Client: The target is translation initiation factor IF-1 from the Parcubacteria group, and the binder is a 91-residue minibinder.

Target sequence: MNKEENKKTGVIIEALPSLSFKVKLEEGSEVIAHLAGKLRINRIKVMPGDKVLVELSPYDNHRGRIVYRLK

Starting binder: QPPYLDGYVTEVERISKDVFDVTLNSGITLTITLLSAKEVEKNVYDVTLLVPSGYEYSGALLWDIATDIMDLIDGEEGIEVEDVKLKVKFQ

Folding the sequences together gives this model.
């Protein structure tokens, strides 16, 4: 299976206003990510310390969407 | 030059089959029409949106709008969406 993976694993390090979060990615970089609609629809909550999957924007790789709560 | 609009989606409400009210983190609400959504590869959709004129939209915002609309449709209709290729038309 060939795919261009734009999803990165990280840990939430800070909660920001309006359901946005600072996430430290496993590669070491930090991004700002907000809850994706899929999580909001399913009422999934996240907080600092949670391991998450972040989908980076194809238009700006310093921002993304939190698409899955790992743990 | 129209004002630049950036941000991300905090809420999507489907008001009819193809029309959605989208709320941004700023509190701005946009009425968006889904003109088409066509699966072009397995779980990859070509999406065309009709968005209100009067703004210059960031690409990141438009992509977030499209993906959250498709997330809502996924949850309501049971489609699978892994990627979105976006085209935009202005009202």
């Amino acid at each position: 299976m060939n795919k261009e993976e734009n999803k990165k694993t990280g840990v939430i390090i800070e909660a920001l206003p309006s359901l946005s979060f600072k996430v430290k990615l496993e590669e070491g970089s930090e991004v700002i990510a907000h809850l994706a609609g899929k999580l909001r629809i399913n009422r999934i909550k996240v907080m600092p310390g949670d391991k998450v999957l972040v989908e980076l924007s194809p238009y700006d790789n310093h921002r993304g969407r939190i698409v899955y709560r790992l743990k | 030059q129209p004002p630049y609009l950036d941000g991300y989606v905090t809420e999507v409400e489907r008001i009819s089959k193809d029309v959605f009210d989208v709320t941004l983190n700023s509190g701005i609400t946009l009425t968006i029409t889904l003109l088409s959504a066509k699966e072009v590869e397995k779980n990859v959709y070509d999406v065309t949106l009709l968005v209100p004129s009067g703004y210059e939209y960031s690409g990141a915002l438009l992509w977030d709008i499209a993906t959250d609309i498709m997330d809502l449709i996924d949850g309501e209709e049971g489609i699978e969406v892994e990627d979105v290729k976006l085209k935009v038309k202005f009202q």

What is the site like?

Consultant: It is rich in positive charge, from the target's K38, R40, R63 and R65, with H34, S57 and the hydrophobic I41 among them. The binder meets it mainly through its first helix and a loop near its N-terminus. All structures and binding outcomes here are computed, not measured.

Client: Would D74E be a gain or a loss for binding?

Consultant: A predicted gain. On the binder's first helix, D74 forms a salt bridge with the target's K38, and E74 keeps it. The extra methylene may let the acid reach the lysine more comfortably. D74E is carried forward.

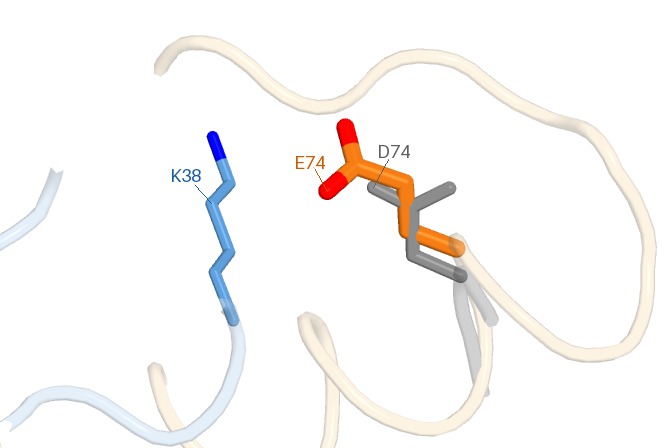
D74E beside the target's K38, with the old side chain gray, the new one orange and target residues blue. Each close-up shows one of several predicted models, with close polar atoms joined by dashes; only those that persist from model to model count as bonds in the text.

Client: Could V9D cost the binder some of its grip?

Consultant: Yes, the modelled grip loosens. In the loop, V9 only grazes the target's H34 and R40. D9 makes a salt bridge and a backbone hydrogen bond with R40, but the binder's D64 loses its bonds to the target's H34 and R65. Those losses may outweigh the new pairing, and valine stays.

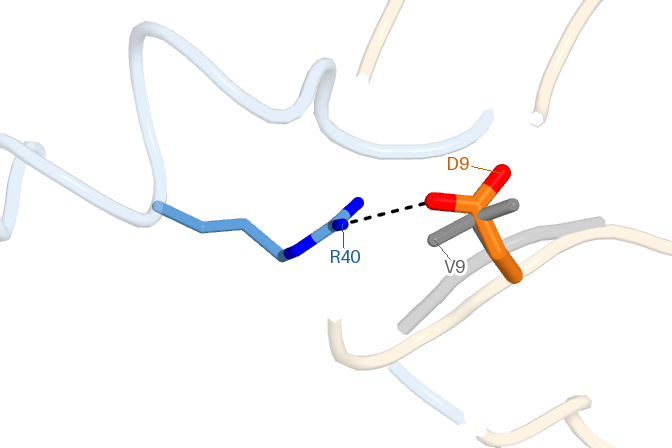
V9D beside the target's R40.

Client: Would A60T strengthen the binder's hold?

Consultant: Yes, it strengthens predicted binding. A60, on the first helix, rests against the target's R63. Threonine preserves that contact while also packing against the target's S57 and hydrogen bonding to it. A small hydroxyl-bearing side chain seems to suit this polar spot. A60T joins D74E in the best design so far.

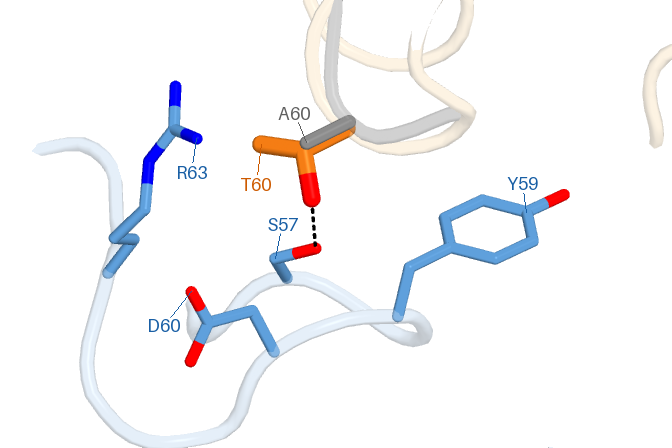
A60T with the target's S57, Y59, D60 and R63.

Client: Up, down, or flat: binding after G59R?

Consultant: Flat, by prediction. The helix residue G59 hardly reaches the target's Y59, whereas arginine lies against it and makes a hydrogen bond. The cost of ordering a long, flexible side chain may cancel the benefit. Glycine stays.

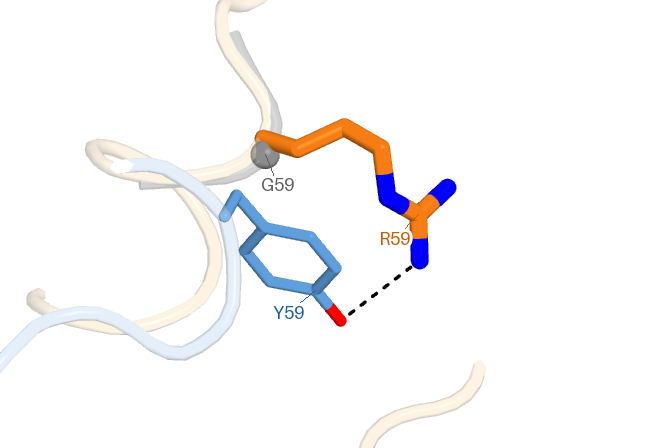
G59R beside the target's Y59.

Client: Is binding worse or better with D6Y and Y8T together?

Consultant: Far worse, as computed. In the loop, D6Y removes a salt bridge to the target's R63. Y8T keeps contact with the target's H34 but gives up packing on S20 and hydrogen bonds to the backbone of P17 and S18. The binder's G7 and T60 also let go of R63. The loop appears to lose its anchors, though neither replacement can be blamed alone. Both are dropped.

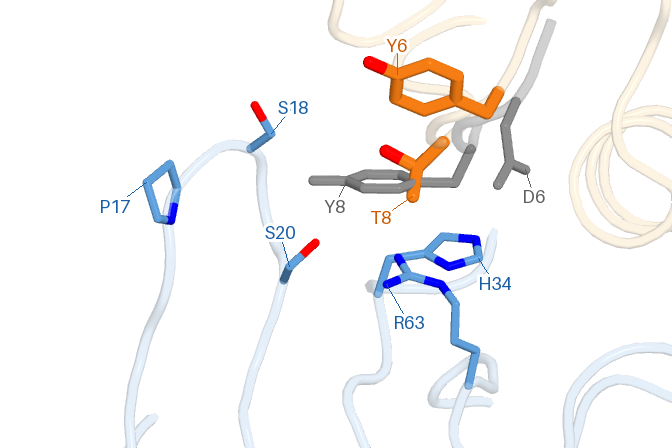
D6Y and Y8T with the target's P17, S18, S20, H34 and R63.

Client: Would D68Q with D83Q be a gain or a loss?

Consultant: A large predicted loss. D68, on the first helix, forms salt bridges with the target's R40 and R65. Neutral glutamine offers only hydrogen bonds, to the target's H34, R40 and G37 backbone. On the fifth strand, Q83 removes a like charge near the target's E55 and bonds to its N2 backbone. The missing charge at 68 is the likelier cause, but it is not tested alone. Neither is kept.

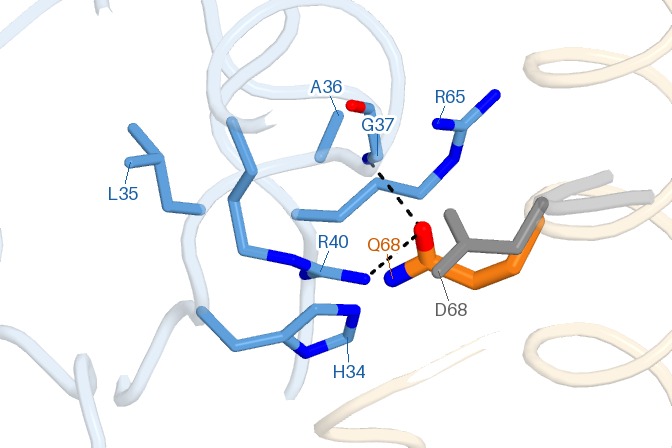
D68Q with the target's H34, L35, A36, G37, R40 and R65.

Client: Could E11D with V81A cost some grip?

Consultant: No, the expected grip stays as before. On the first strand, either acid at 11 only brushes the target's R40. The loop residue V81 skims the target's K38, so alanine has little to lose. The pair is set aside.

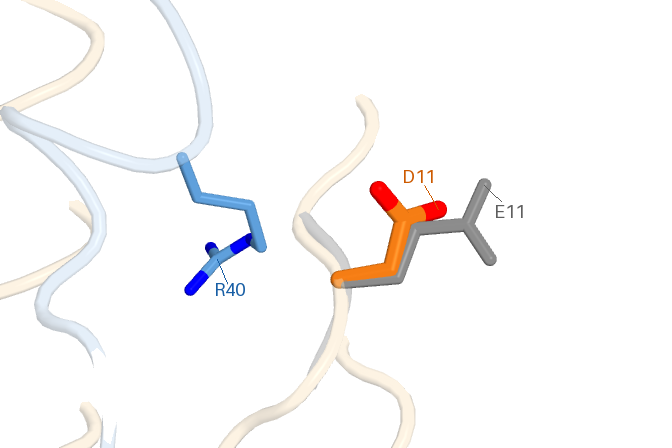
E11D beside the target's R40.

Client: Would E74R strengthen how the binder grips?

Consultant: No, it weakens the predicted grip. The salt bridge to the target's K38 disappears, and R74 finds no lasting partner, as might be expected of a positive charge beside a lysine. The binder's E80 pairs with K38 instead, apparently without making up the difference. E74 stays.

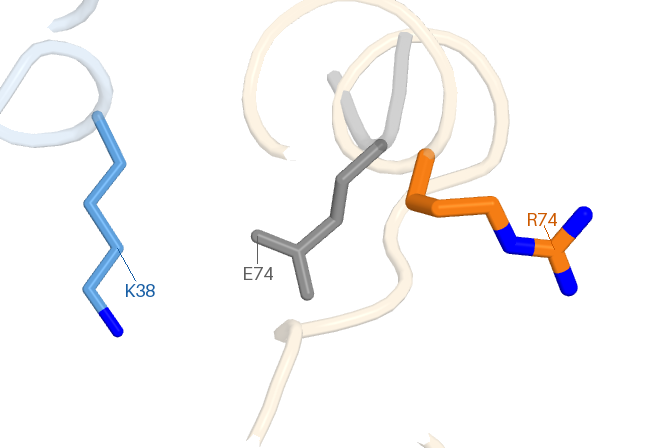
E74R beside the target's K38.

Client: Up, down, or flat after E11D alone?

Consultant: Flat in the predictions. Both acids sit at the fringe of the target's R40, so their length probably matters little. The best design so far keeps E11.

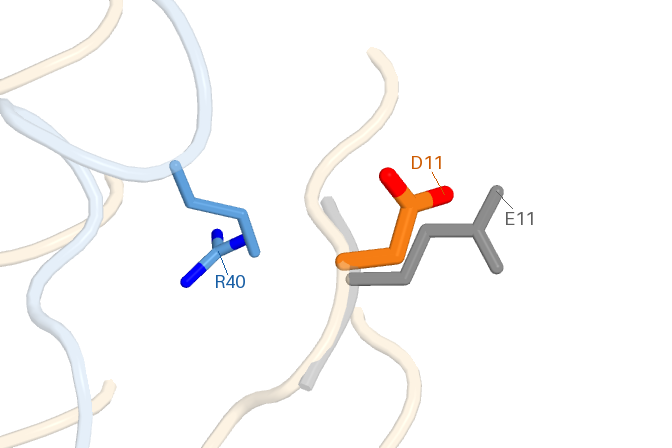
E11D near the target's R40.

Client: Is binding worse or better with G7Y and V9W?

Consultant: It is predicted to be far worse. In the loop, G7's backbone hydrogen bonds to the target's R63, and V9 lightly touches its H34 and R40. The variant cannot be placed reliably on the target, so its contacts are unknown. Two bulky rings may crowd the loop, or it may need glycine's backbone freedom. Both are discarded.

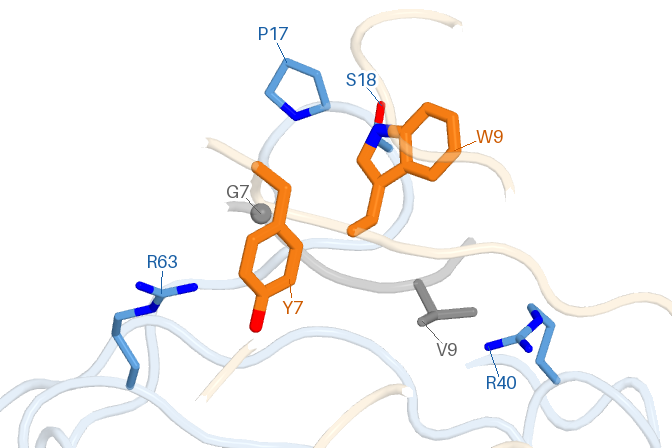
G7Y and V9W laid onto the earlier design's pose, with the target's P17, S18, R40 and R63.

Client: Would T10V with L72V be a gain or a loss?

Consultant: Neither one, as modelled. T10, on the first strand, bonds to the target's R40 through its backbone, which valine can do too. On the helix, the shorter V72 largely withdraws from the target's I41, which leucine packs against. Neither is carried forward.

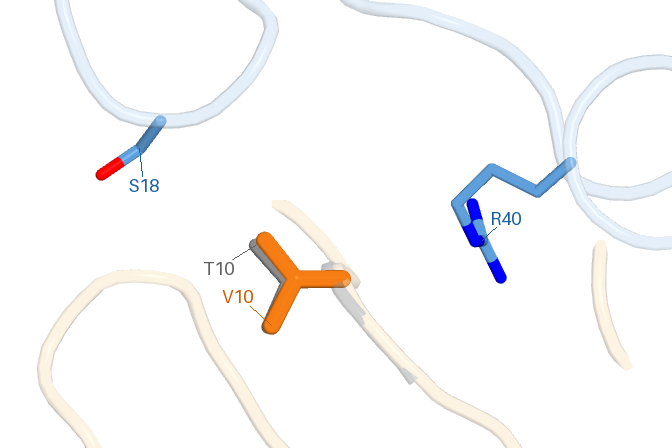
T10V with the target's S18 and R40.

Client: Could D68K with E82K cost the binder some grip?

Consultant: Yes, the predicted grip loosens greatly. D68 pairs with the target's R40 and R65, while the loop residue E82 only grazes its K7 and E55. No dependable bound structure emerges for the variant. Repulsion between lysine at 68 and the arginines is plausible, and fits the design containing D68Q, but E82K may contribute. Both acids stay.

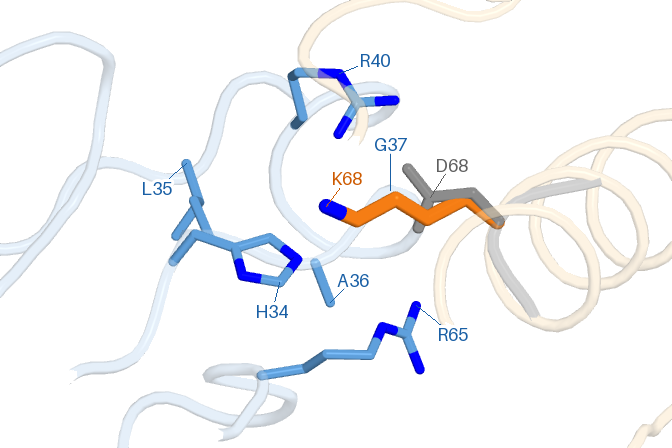
D68K laid onto the earlier design's pose, with the target's H34, L35, A36, G37, R40 and R65.

Client: Would E11D with L72M strengthen the hold?

Consultant: No, computed binding stays roughly where it was. D11 remains at the edge of the target's R40, and methionine makes only glancing contact with the target's I41, where leucine packs. The best design so far is unchanged.

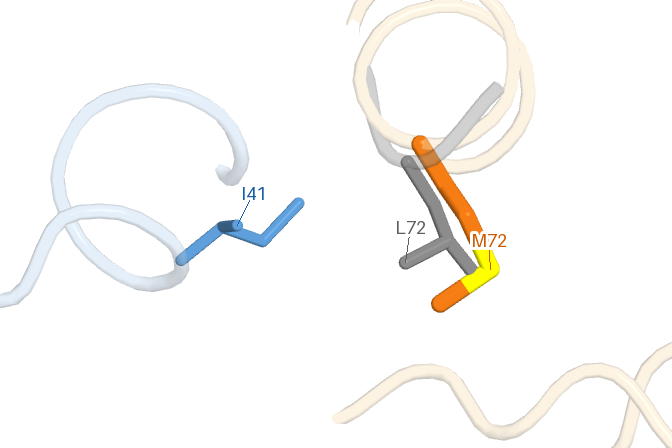
L72M beside the target's I41.

Client: Up, down, or flat with L72V alone?

Consultant: Flat, by prediction. Valine again surrenders most of the contact with the target's I41, which suggests that leucine's packing here contributes little. L72 stays.

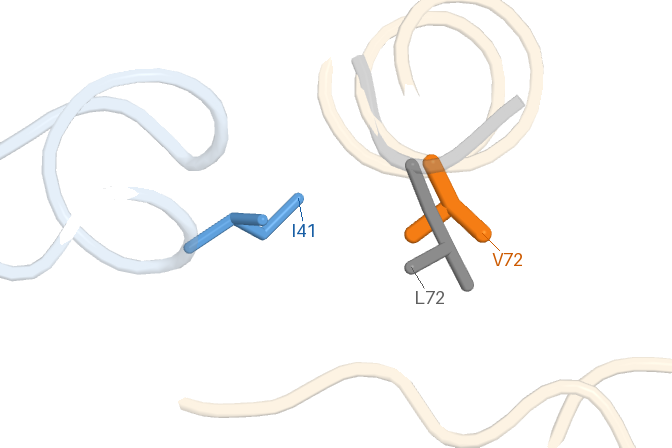
L72V beside the target's I41.

Client: Is binding worse or better with D83K?

Consultant: Neither; it is predicted to be unchanged. D83 lies near the target's E55, a like charge. Lysine removes that mismatch but makes no stable contact. Any repulsion there is probably weak, perhaps screened by water. D83K is not kept.

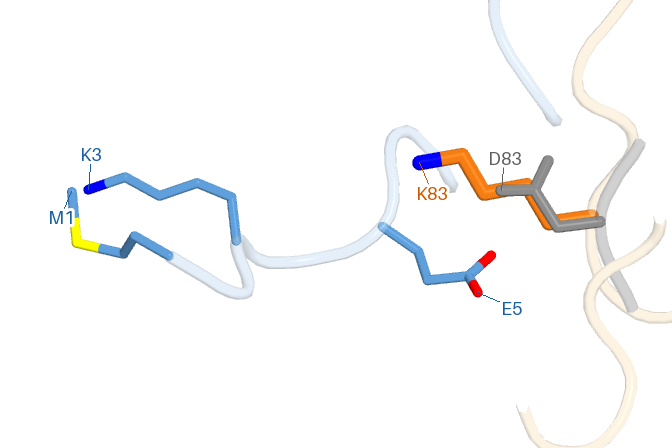
D83K with the target's M1, K3 and E5.

Client: Would V12A with G75V be a gain or a loss?

Consultant: A predicted gain. On the first strand, position 12 only skims the target's R40 before and after. On the helix, G75 has no steady contact, but valine packs against the target's I41. The binder's E74 also gains packing on the target's K38, although D64 and D68 lose their salt bridges to its R65. Covering the hydrophobic I41 is the likely benefit, but no design separates the replacements. Both enter the best design so far.

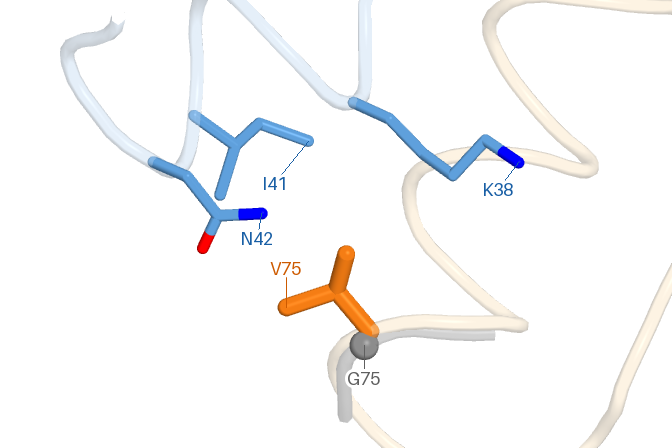
G75V with the target's K38, I41 and N42.

Client: Could Q1G with D83S cost some grip?

Consultant: No, the modelled grip stays as before. The binder's N-terminal residue has no lasting contact either way, and S83 removes the like charge near the target's E55 without finding a partner. The binder's D64 and E82 gain salt bridges to the target's R65 and K7, respectively; the contacts do not explain why that brings no gain. Neither replacement is kept.

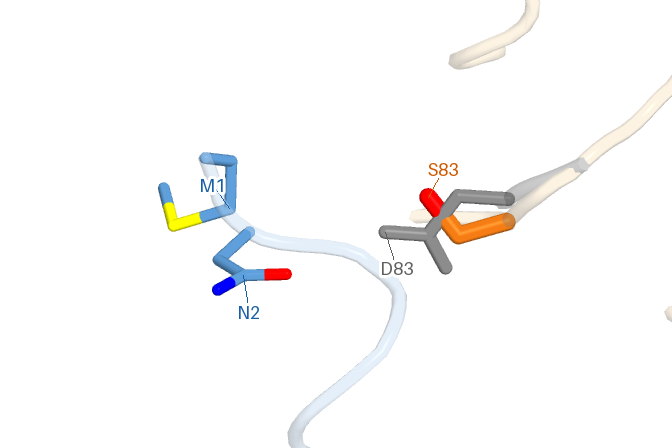
D83S with the target's M1 and N2.

Client: Would L72F strengthen the binder's grip?

Consultant: No, predicted binding stays about level. Phenylalanine lies against the target's I41 as leucine does. With valine and methionine also tolerated, this position seems indifferent to the size of its hydrophobic side chain. Leucine stays.

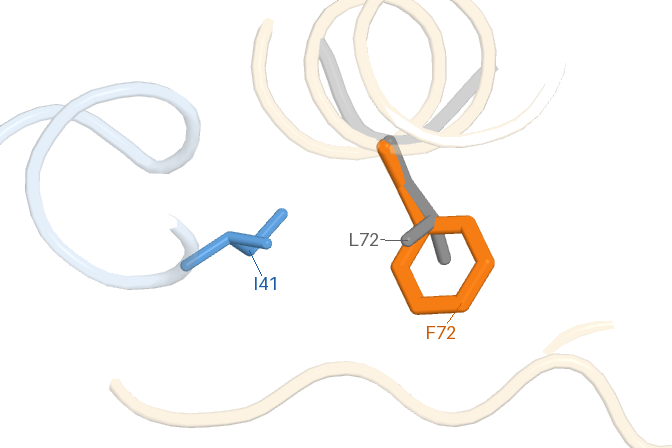
L72F beside the target's I41.

Client: Which design is best overall?

Consultant: The one carrying V12A, A60T, D74E and G75V. It is predicted to bind far better than the start, with a confidently modelled interface.

Its sequence: QPPYLDGYVTEAERISKDVFDVTLNSGITLTITLLSAKEVEKNVYDVTLLVPSGYEYSGTLLWDIATDIMDLIEVEEGIEVEDVKLKVKFQ

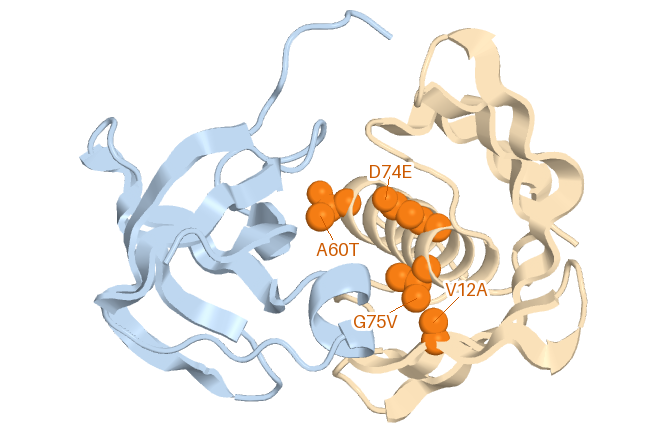
The whole final complex, with the target pale blue, the binder pale orange and the side chains that differ from the start as orange spheres.

Client: What does this target want from a binder?

Consultant: The predictions favor an acidic helix facing its basic patch. The binder's D68 pairs with the target's R40, D71 with R65, and E74 with K38, where glutamate does better than aspartate. They also favor threonine at 60 against the target's S57 and R63, and probably a small hydrophobic side chain at 75 against its I41. The binder's W63 covers the target's stretch from E55 to Y59, while D64 and T67 hydrogen bond to its H34 and R65, though these three and D71 are never varied. In the binder's loop, the predictions favor keeping D6 and G7 against the target's R63, and Y8 against its P17, S18 and H34.

They argue against arginine at binder position 74 and aspartate at 9. Judging from paired replacements, they also disfavor neutralizing or reversing D68, replacing D6 and Y8, or putting bulky rings at 7 and 9. Binder positions 11, 72 and 83 tolerate several of the changes tried but offer no predicted gain, and an extra contact, as with G59R, need not improve predicted binding.